Changes to a minibinder against a DUF2218 domain-containing protein

The target is a DUF2218 domain-containing protein from Gammaproteobacteria.

Target sequence: MFRSTSHVRTESAARYVNRLCKHWGHKFEVELTPERGFIDFGDSNCELLAHPDHVLMILNSPDEDSLAHMQNVVADHLQRMANSESLEIAWQPAES

Starting binder sequence: MSRRERELRRRLAALARRMMRIIRRVLRENPGLSGDDRDDLEWLINELRDFAEHPEEYKSPRGFMAKIIELILRKFGGFPEFHELPELYEEAVR

Folding the sequences together gives this model.
């Protein structure tokens, strides 16, 4: 598995994690608590941890191309959940 | 997908578009809504738009629409514009 992480500054972390998990809960298997979401895309998965001042996203994919694709998919949808708040979303590789 | 499932998705997509129009009316007619309430209503419009444009991508269209209506009524049930939604839903899934 290839992994990347993103720390997204926002004071609305729990709100956006909840929205994203509800958005995808009708398409994928999702686990949701007030401070944590987990989305099972099948070959890929994303964990979202809501902190008071940021969302930590942890993305796992089977190869580098899938990881890059899923980074874009997750980032685009998180931005949609934030509506008018402009999020700065950058991915960092994680050690395996 | 069966013909019956395609027809259900078509009817629920039409309801989603009607719900978007209702939400937009509430937004226009209530300038005193808090910023958070406006943001929630706009998010609901975006969710309904995604469903209406891509209903085949939802494995439970009934579940999705029921949950959205439940959420609207729970938080915004004070607006009479939303009171017809359960009846409209029942008509769409009949």
């Amino acid at each position: 598995m290839f992994r990347s992480t993103s720390h997204v500054r926002t004071e609305s972390a729990a709100r956006y994690v909840n929205r994203l998990c509800k958005h995808w809960g009708h398409k994928f298997e999702v686990e949701l608590t007030p401070e944590r979401g987990f989305i099972d895309f099948g070959d890929s998965n994303c964990e979202l941890l809501a902190h008071p001042d940021h969302v930590l996203m942890i993305l796992n994919s089977p190869d580098e191309d899938s990881l890059a694709h899923m980074q874009n998919v997750v980032a685009d949808h998180l931005q949609r959940m934030a509506n008018s708040e402009s999020l700065e979303i950058a991915w960092q590789p994680a050690e395996s | 997908m069966s013909r019956r499932e395609r027809e259900l998705r078509r009817r629920l997509a039409a309801l989603a578009r009607r719900m978007m129009r209702i939400i937009r009316r509430v937004l226009r007619e209530n300038p005193g809504l808090s910023g958070d309430d406006r943001d929630d209503l706009e998010w609901l419009i975006n969710e309904l738009r995604d469903f209406a444009e891509h209903p085949e991508e939802y494995k439970s269209p009934r579940g999705f629409m029921a949950k959205i209506i439940e959420l609207i009524l729970r938080k915004f049930g004070g607006f009479p514009e939303f009171h017809e939604l359960p009846e409209l839903y029942e008509e769409a899934v009949r």

Every structure and outcome here rests on a computed prediction of the interface, not on measurement.

Trial 1 makes Glu42Arg + Trp43Phe in the binder's second helix, and the predicted effect is neutral. Phe43 lies against target Arg19 and Met81 as the tryptophan does, which suggests that a smaller aromatic ring can cover this patch. Position 42 only grazes target Asn83 with either charge, and binder Asp36 stops packing against target Arg15. The starting design remains the incumbent, the best design so far, on which each trial builds.

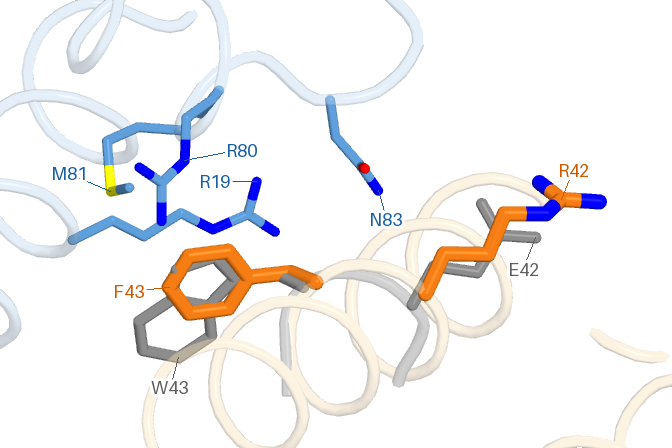
Trp43Phe + Glu42Arg near target Arg19, Arg80, Met81 and Asn83, with old side chains gray, new ones orange and target residues blue. In every panel, a dashed line is a polar contact in that particular model; some don't hold up in repeat predictions, and the text doesn't count them.

Trial 2, Gly35Ser + Asp40Gln + Ser60Asn, is predicted to impair binding. Binder Asp40 forms salt bridges with target Arg15 and Arg19, whereas neutral glutamine only hydrogen-bonds to Arg19. Binder Asp36 also loses its hold on target Arg15, and binder Asp39 its packing against target Asn83. Positions 35 and 60 have no consistent contact before or after, so the missing negative charge is the likeliest cause, though it is not isolated.

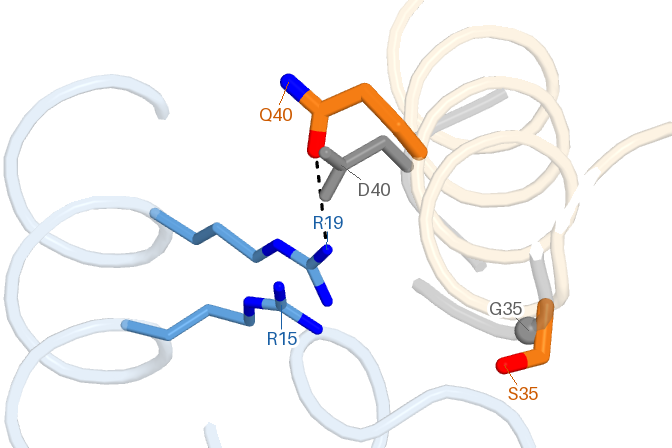
Asp40Gln + Gly35Ser, shown with target Arg15 and Arg19.

In trial 3, Glu47Val is computed to be strongly unfavorable. Glu47, on the binder's second helix, rests against target His23 and hydrogen-bonds to it. With valine, the binder can no longer be placed reliably on the target. Valine is shorter and has no side-chain polar group, so the interface may depend on that hydrogen bond.

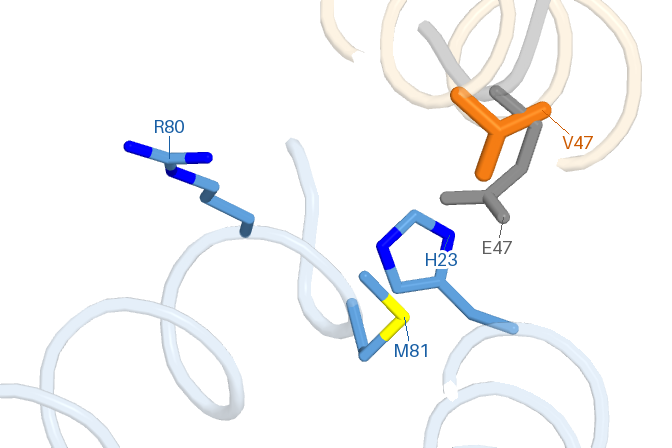
Glu47Val beside target His23, Arg80 and Met81.

Trial 4 introduces Trp43Asp + Asn46Ser + Gly63Tyr, and the variant is predicted to bind far worse. In the incumbent, Trp43 covers target Arg19 and Met81, Asn46 hydrogen-bonds to target Asn83, and Gly63 brushes target His26. The variant has no dependable binding mode from which to read new contacts. Trading a broad ring for a small acid plausibly removes needed packing, but any of the changes could contribute.

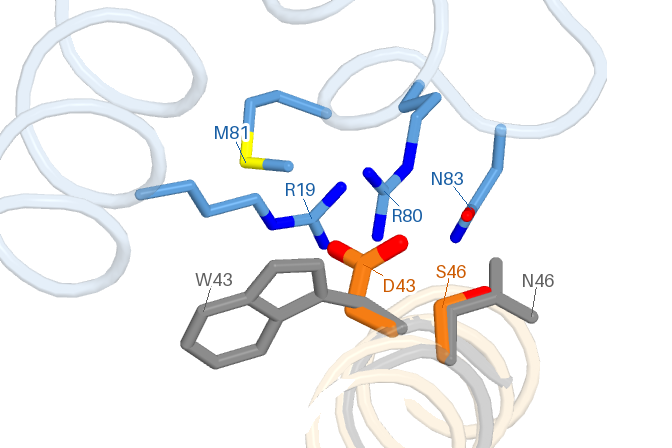
Trp43Asp + Asn46Ser, with the variant overlaid on the earlier design's pose near target Arg19, Arg80, Met81 and Asn83.

Trial 5, Asp36Phe, leaves predicted binding about the same, and the incumbent stays. Either residue lies against target Arg15 and makes a backbone hydrogen bond to it. These contacts do not require a charged side chain, which may explain why such different residues serve equally well.

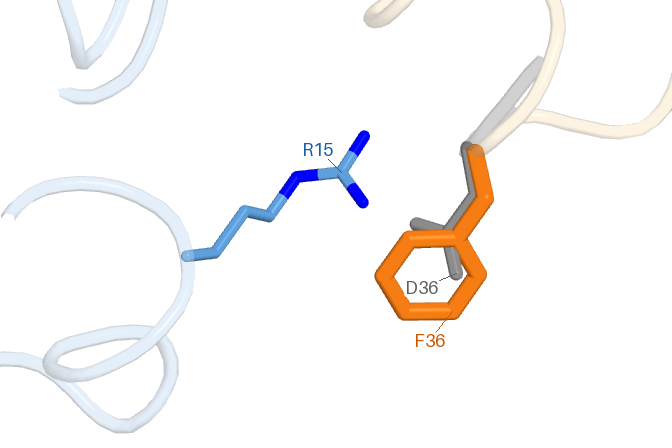
Asp36Phe next to target Arg15.

For trial 6, Glu42Ser + Trp43Glu + Glu47His, the predicted effect is large and negative. The changes replace the ring lying on target Arg19 and Met81, the glutamate bonded to target His23, and a marginal neighbor of target Asn83. No reliable placement emerges. The result agrees with the earlier losses involving binder positions 43 and 47, without separating their shares.

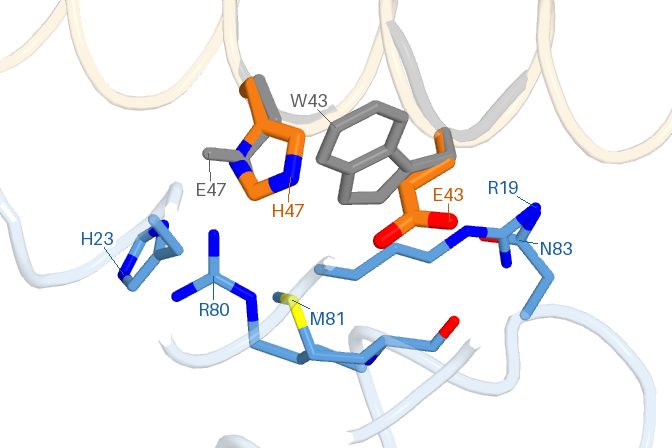
Glu47His + Trp43Glu, with the variant overlaid on the earlier design's pose near target Arg19, His23, Arg80, Met81 and Asn83.

Trial 7 makes Lys67Glu in the binder's third helix and is predicted to improve binding. The lysine has no lasting contact with the target, while glutamate hydrogen-bonds to target His26. Binder Glu57 also gains packing against target Lys27. A carboxylate can accept a hydrogen bond from histidine, and it probably suits this lysine- and arginine-rich surface better than another positive charge. Lys67Glu is carried forward.

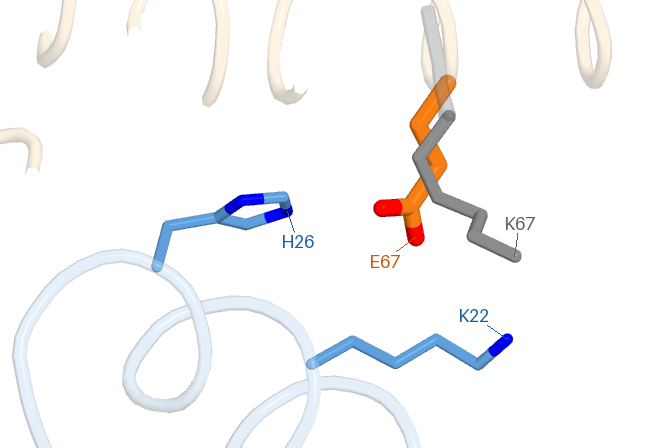
Lys67Glu near target Lys22 and His26.

Trial 8, Glu47Pro + Phe64Met + Glu67Gln, is computed to be highly unfavorable. The incumbent engages target His23 through Glu47, and target His26 through Phe64 packing and the Glu67 hydrogen bond. The variant's position on the target is too uncertain to assign contacts. Proline cannot replace the glutamate's hydrogen bond and tends to disrupt helices, although the changes beside His26 may add to the loss.

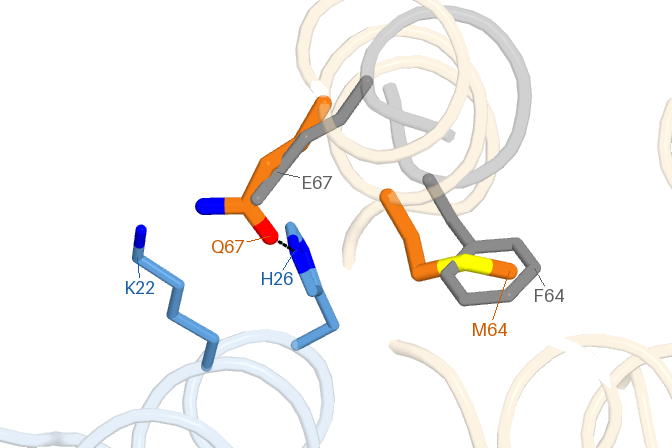
Glu67Gln + Phe64Met, shown with target Lys22 and His26.

With Asp50Leu + Phe64Asn, the trial 9 variant is predicted to bind worse. Binder Asp50 sits against target His23 and forms a salt bridge with target Lys27, whereas leucine only skims His23. Asn64 still meets target His26, but binder Glu57 loses its packing against Lys27. Binder Glu67 gains packing and a salt bridge with target Lys22, which apparently cannot offset the looser hold on Lys27 or the missing ring.

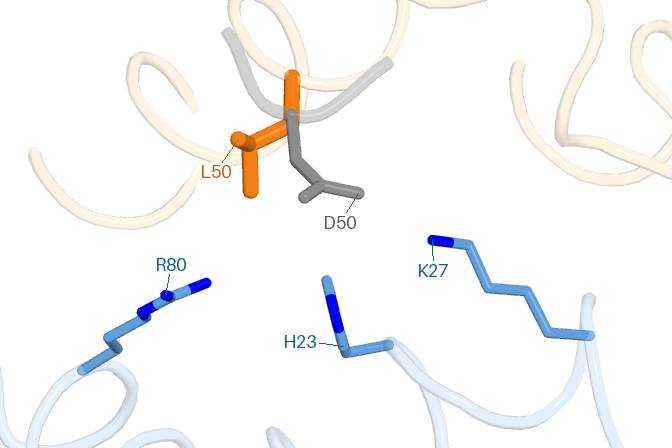
Asp50Leu among target His23, Lys27 and Arg80.

Trial 10 combines Glu57Asp + Glu67Tyr, and the predicted effect is negative. In the binder's loop, Glu57 packs against target Lys27 and pairs with its charge. Aspartate keeps the charge but hardly reaches the lysine, suggesting that length matters. Tyr67 leans on target Lys22 in place of the hydrogen bond to target His26, so either change could be responsible.

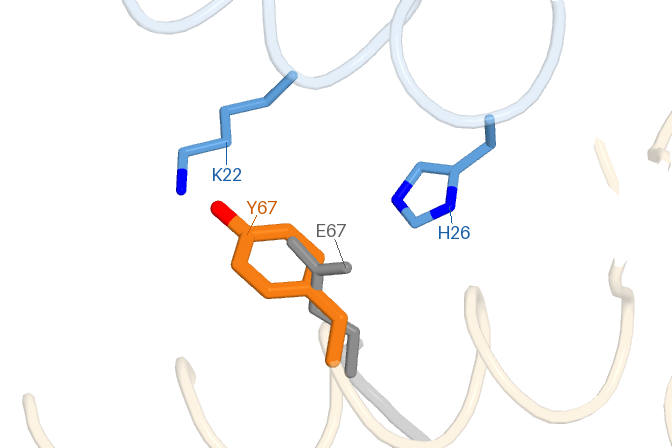
Glu67Tyr beside target Lys22 and His26.

Trial 11, Glu57Phe + Tyr58Phe, is computed to be unfavorable. Phe57 gives up the salt bridge and most contact with target Lys27. Tyr58 rests on target His26 and Lys27, while Phe58 merely brushes His26. Binder Asp50 also loses its salt bridge to Lys27, although binder Glu67 and Leu71 gain contacts with target Lys22. The loop seems to fit less well without its polar groups, but the tyrosine hydroxyl is not tested alone.

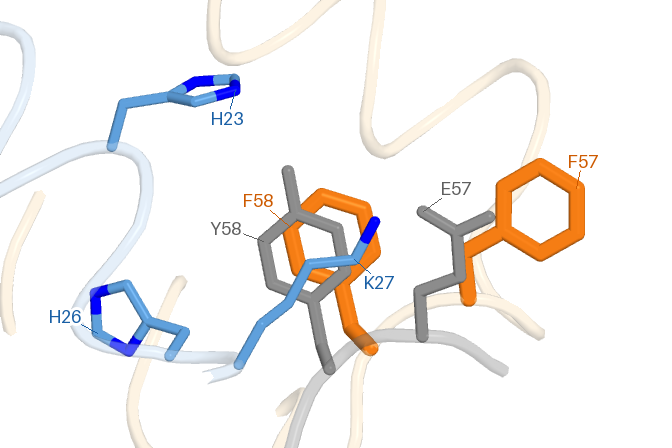
Tyr58Phe + Glu57Phe near target His23, His26 and Lys27.

In trial 12, Asp50Leu + Glu57Arg is predicted to impair binding. The acids that pair with target Lys27 give way to a leucine that grazes target His23 and an arginine with no stable contact, perhaps because the lysine repels it. Binder Tyr58 leaves Lys27, and binder Lys59 loses its backbone hydrogen bond with target His26. Binder Glu67 and Leu71 again pick up target Lys22 without making up the difference.

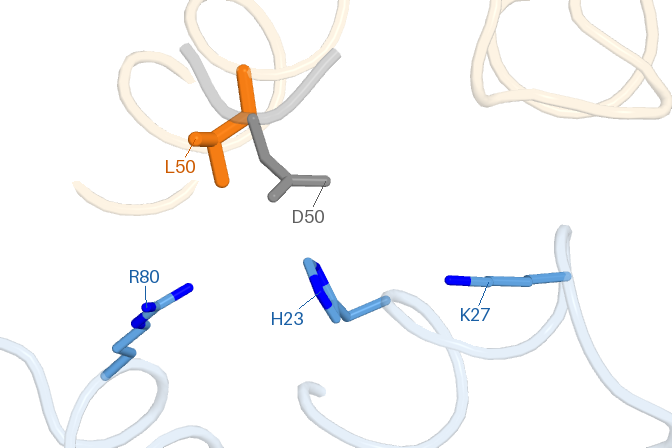
Asp50Leu, shown with target His23, Lys27 and Arg80.

Trial 13 makes Arg24Glu + Glu42Leu, and the predicted effect is positive. Position 24, in the binder's first helix, has no consistent target contact in either form, and position 42 still only skims target Asn83. The contacts do not explain the gain. A more negative overall charge or leucine's preference for helices might contribute. Both changes join the incumbent.

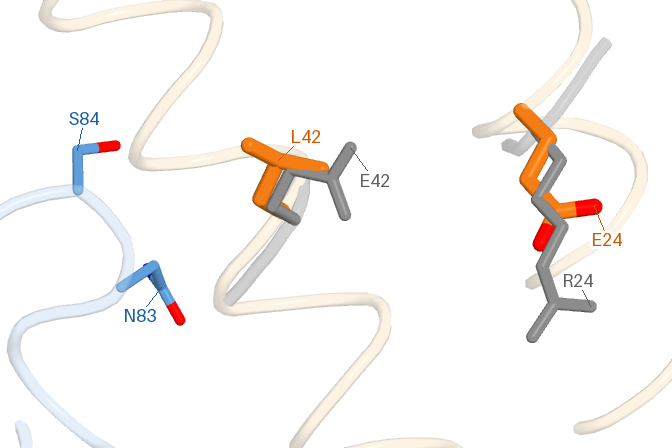
Glu42Leu + Arg24Glu, shown with target Asn83 and Ser84.

Trial 14, Ala13Val + Asp39Ser + Gly63Lys, is computed to be favorable. Binder Asp39 forms salt bridges with target Arg15 and Arg19 and hydrogen bonds with target Asn83 and Ser84. Serine hydrogen-bonds to just Arg19 and Asn83, while binder Asp36 exchanges its backbone bond to Arg15 for a salt bridge. Binder Trp43 gains packing against target Lys22, and binder Glu67 loses its hydrogen bond to target His26. Neither Val13 nor Lys63 holds a steady contact. The small serine may let its neighbors settle better, but no single change can be credited. All three are carried forward.

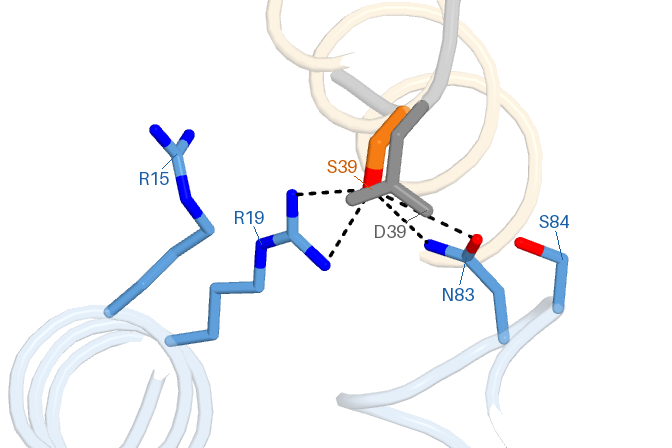
Asp39Ser among target Arg15, Arg19, Asn83 and Ser84.

Trial 15 introduces Asp36Glu + Ser39Lys + Asp40Pro, giving a variant predicted to bind much worse. These positions lose their bonds to target Arg15, Arg19 and Asn83: Glu36 finds no lasting partner, and Lys39 and Pro40 only graze target Arg80. The binder shifts, its Trp43 moving from target Arg19 and Lys22 to His23, Arg80 and Met81, and its Glu47 no longer packing against His23. A positive charge facing arginines and a proline replacing a helical acid are both plausible causes.

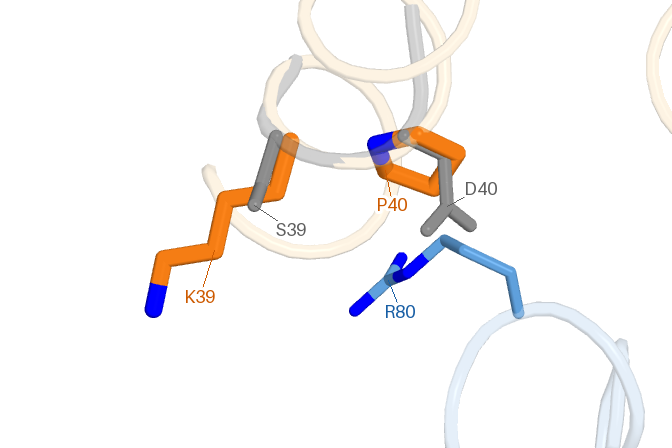
Ser39Lys + Asp40Pro near target Arg80, with the old binder overlaid on the new pose.

For trial 16, Asp50Gln + Lys59Gln, the predicted effect is negative. Binder Lys59 hydrogen-bonds to the target backbone at Gly25, His26 and Phe28, lies along His26 and Lys27, and forms a salt bridge with target Glu29. Gln59 retains only a light touch on His26. Gln50 loses the salt bridge to target Lys27 and scarcely meets target His23, and binder Glu57 and Tyr58 stop packing against Lys27. Neutral amides appear to be poor substitutes here, though their separate costs are unknown.

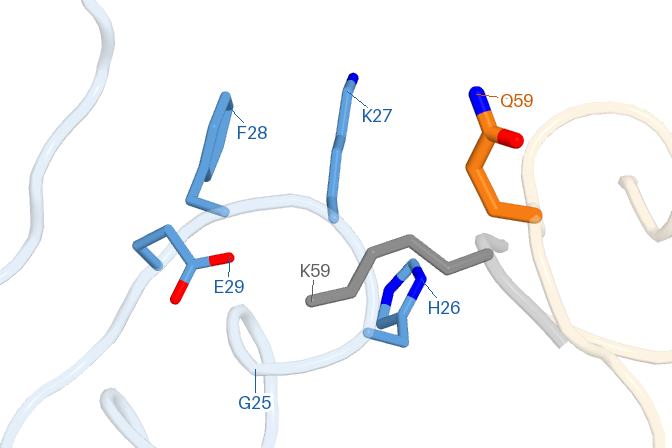
Lys59Gln beside target Gly25, His26, Lys27, Phe28 and Glu29.

Trial 17, Glu47Leu, is predicted to impair binding greatly. Leucine still rests against target His23 but cannot hydrogen-bond to it, and a regained bond between binder Glu67 and target His26 does not compensate. Together with Glu47Val, this suggests that nonpolar packing is not enough and that the glutamate's hydrogen bond, its charge or both are needed.

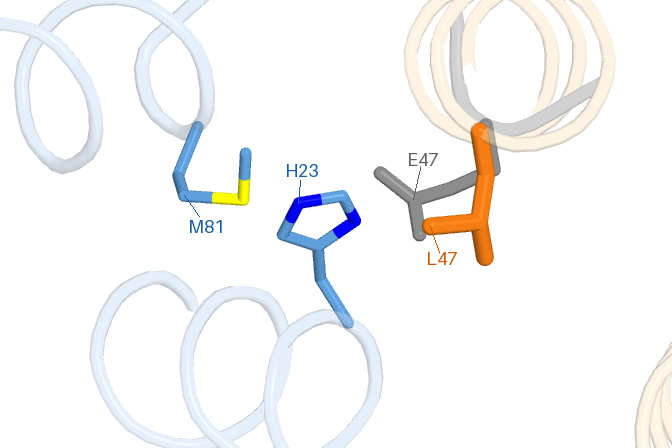
Glu47Leu next to target His23 and Met81.

The best design overall is the incumbent from trial 14, which carries Ala13Val + Arg24Glu + Asp39Ser + Glu42Leu + Gly63Lys + Lys67Glu. It is predicted to bind far better than the starting design, and its interface is modelled with confidence.

Final binder sequence: MSRRERELRRRLVALARRMMRIIERVLRENPGLSGDDRSDLLWLINELRDFAEHPEEYKSPRKFMAEIIELILRKFGGFPEFHELPELYEEAVR

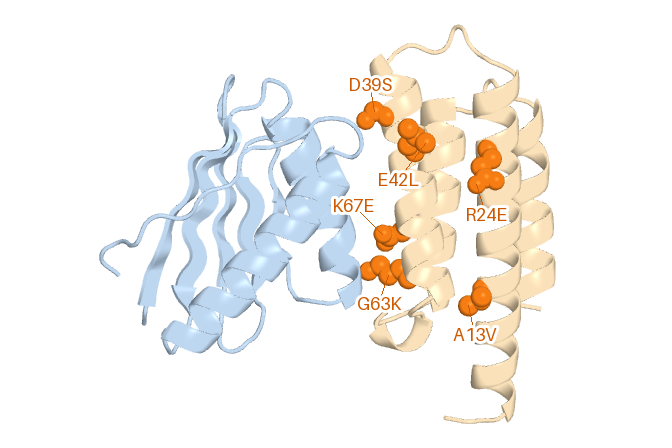
The whole final complex, with the target pale blue, the binder pale orange and side chains that differ from the start as orange spheres.

Against this largely basic site, the predictions favor well-placed acids supported by aromatic packing. On the binder's second helix, the clearest preference is for Glu47, hydrogen-bonded to target His23. The same helix supplies Asp40 for target Arg15 and Arg19, an aromatic ring at position 43 to lie over Arg19, and Asp50 for target Lys27. A small polar serine suits position 39, and position 36 accepts phenylalanine, at least while Asp39 is present.

In the binder's loop, the predictions favor the reach of Glu57 toward target Lys27, Tyr58 against target His26 and Lys27, and a positive Lys59 for target Glu29 and the nearby backbone. On the third helix, Phe64 and Glu67 rest against target His26, with glutamate preferred to lysine at 67. Many of these preferences come from combined changes and are less certain than those at 47 and 67. The predictions argue against nonpolar residues at binder position 47, acids at 43, prolines in the second helix, and giving up the charged pairings at 40, 50, 57 and 59, even where new contacts with target Lys22 appear in return.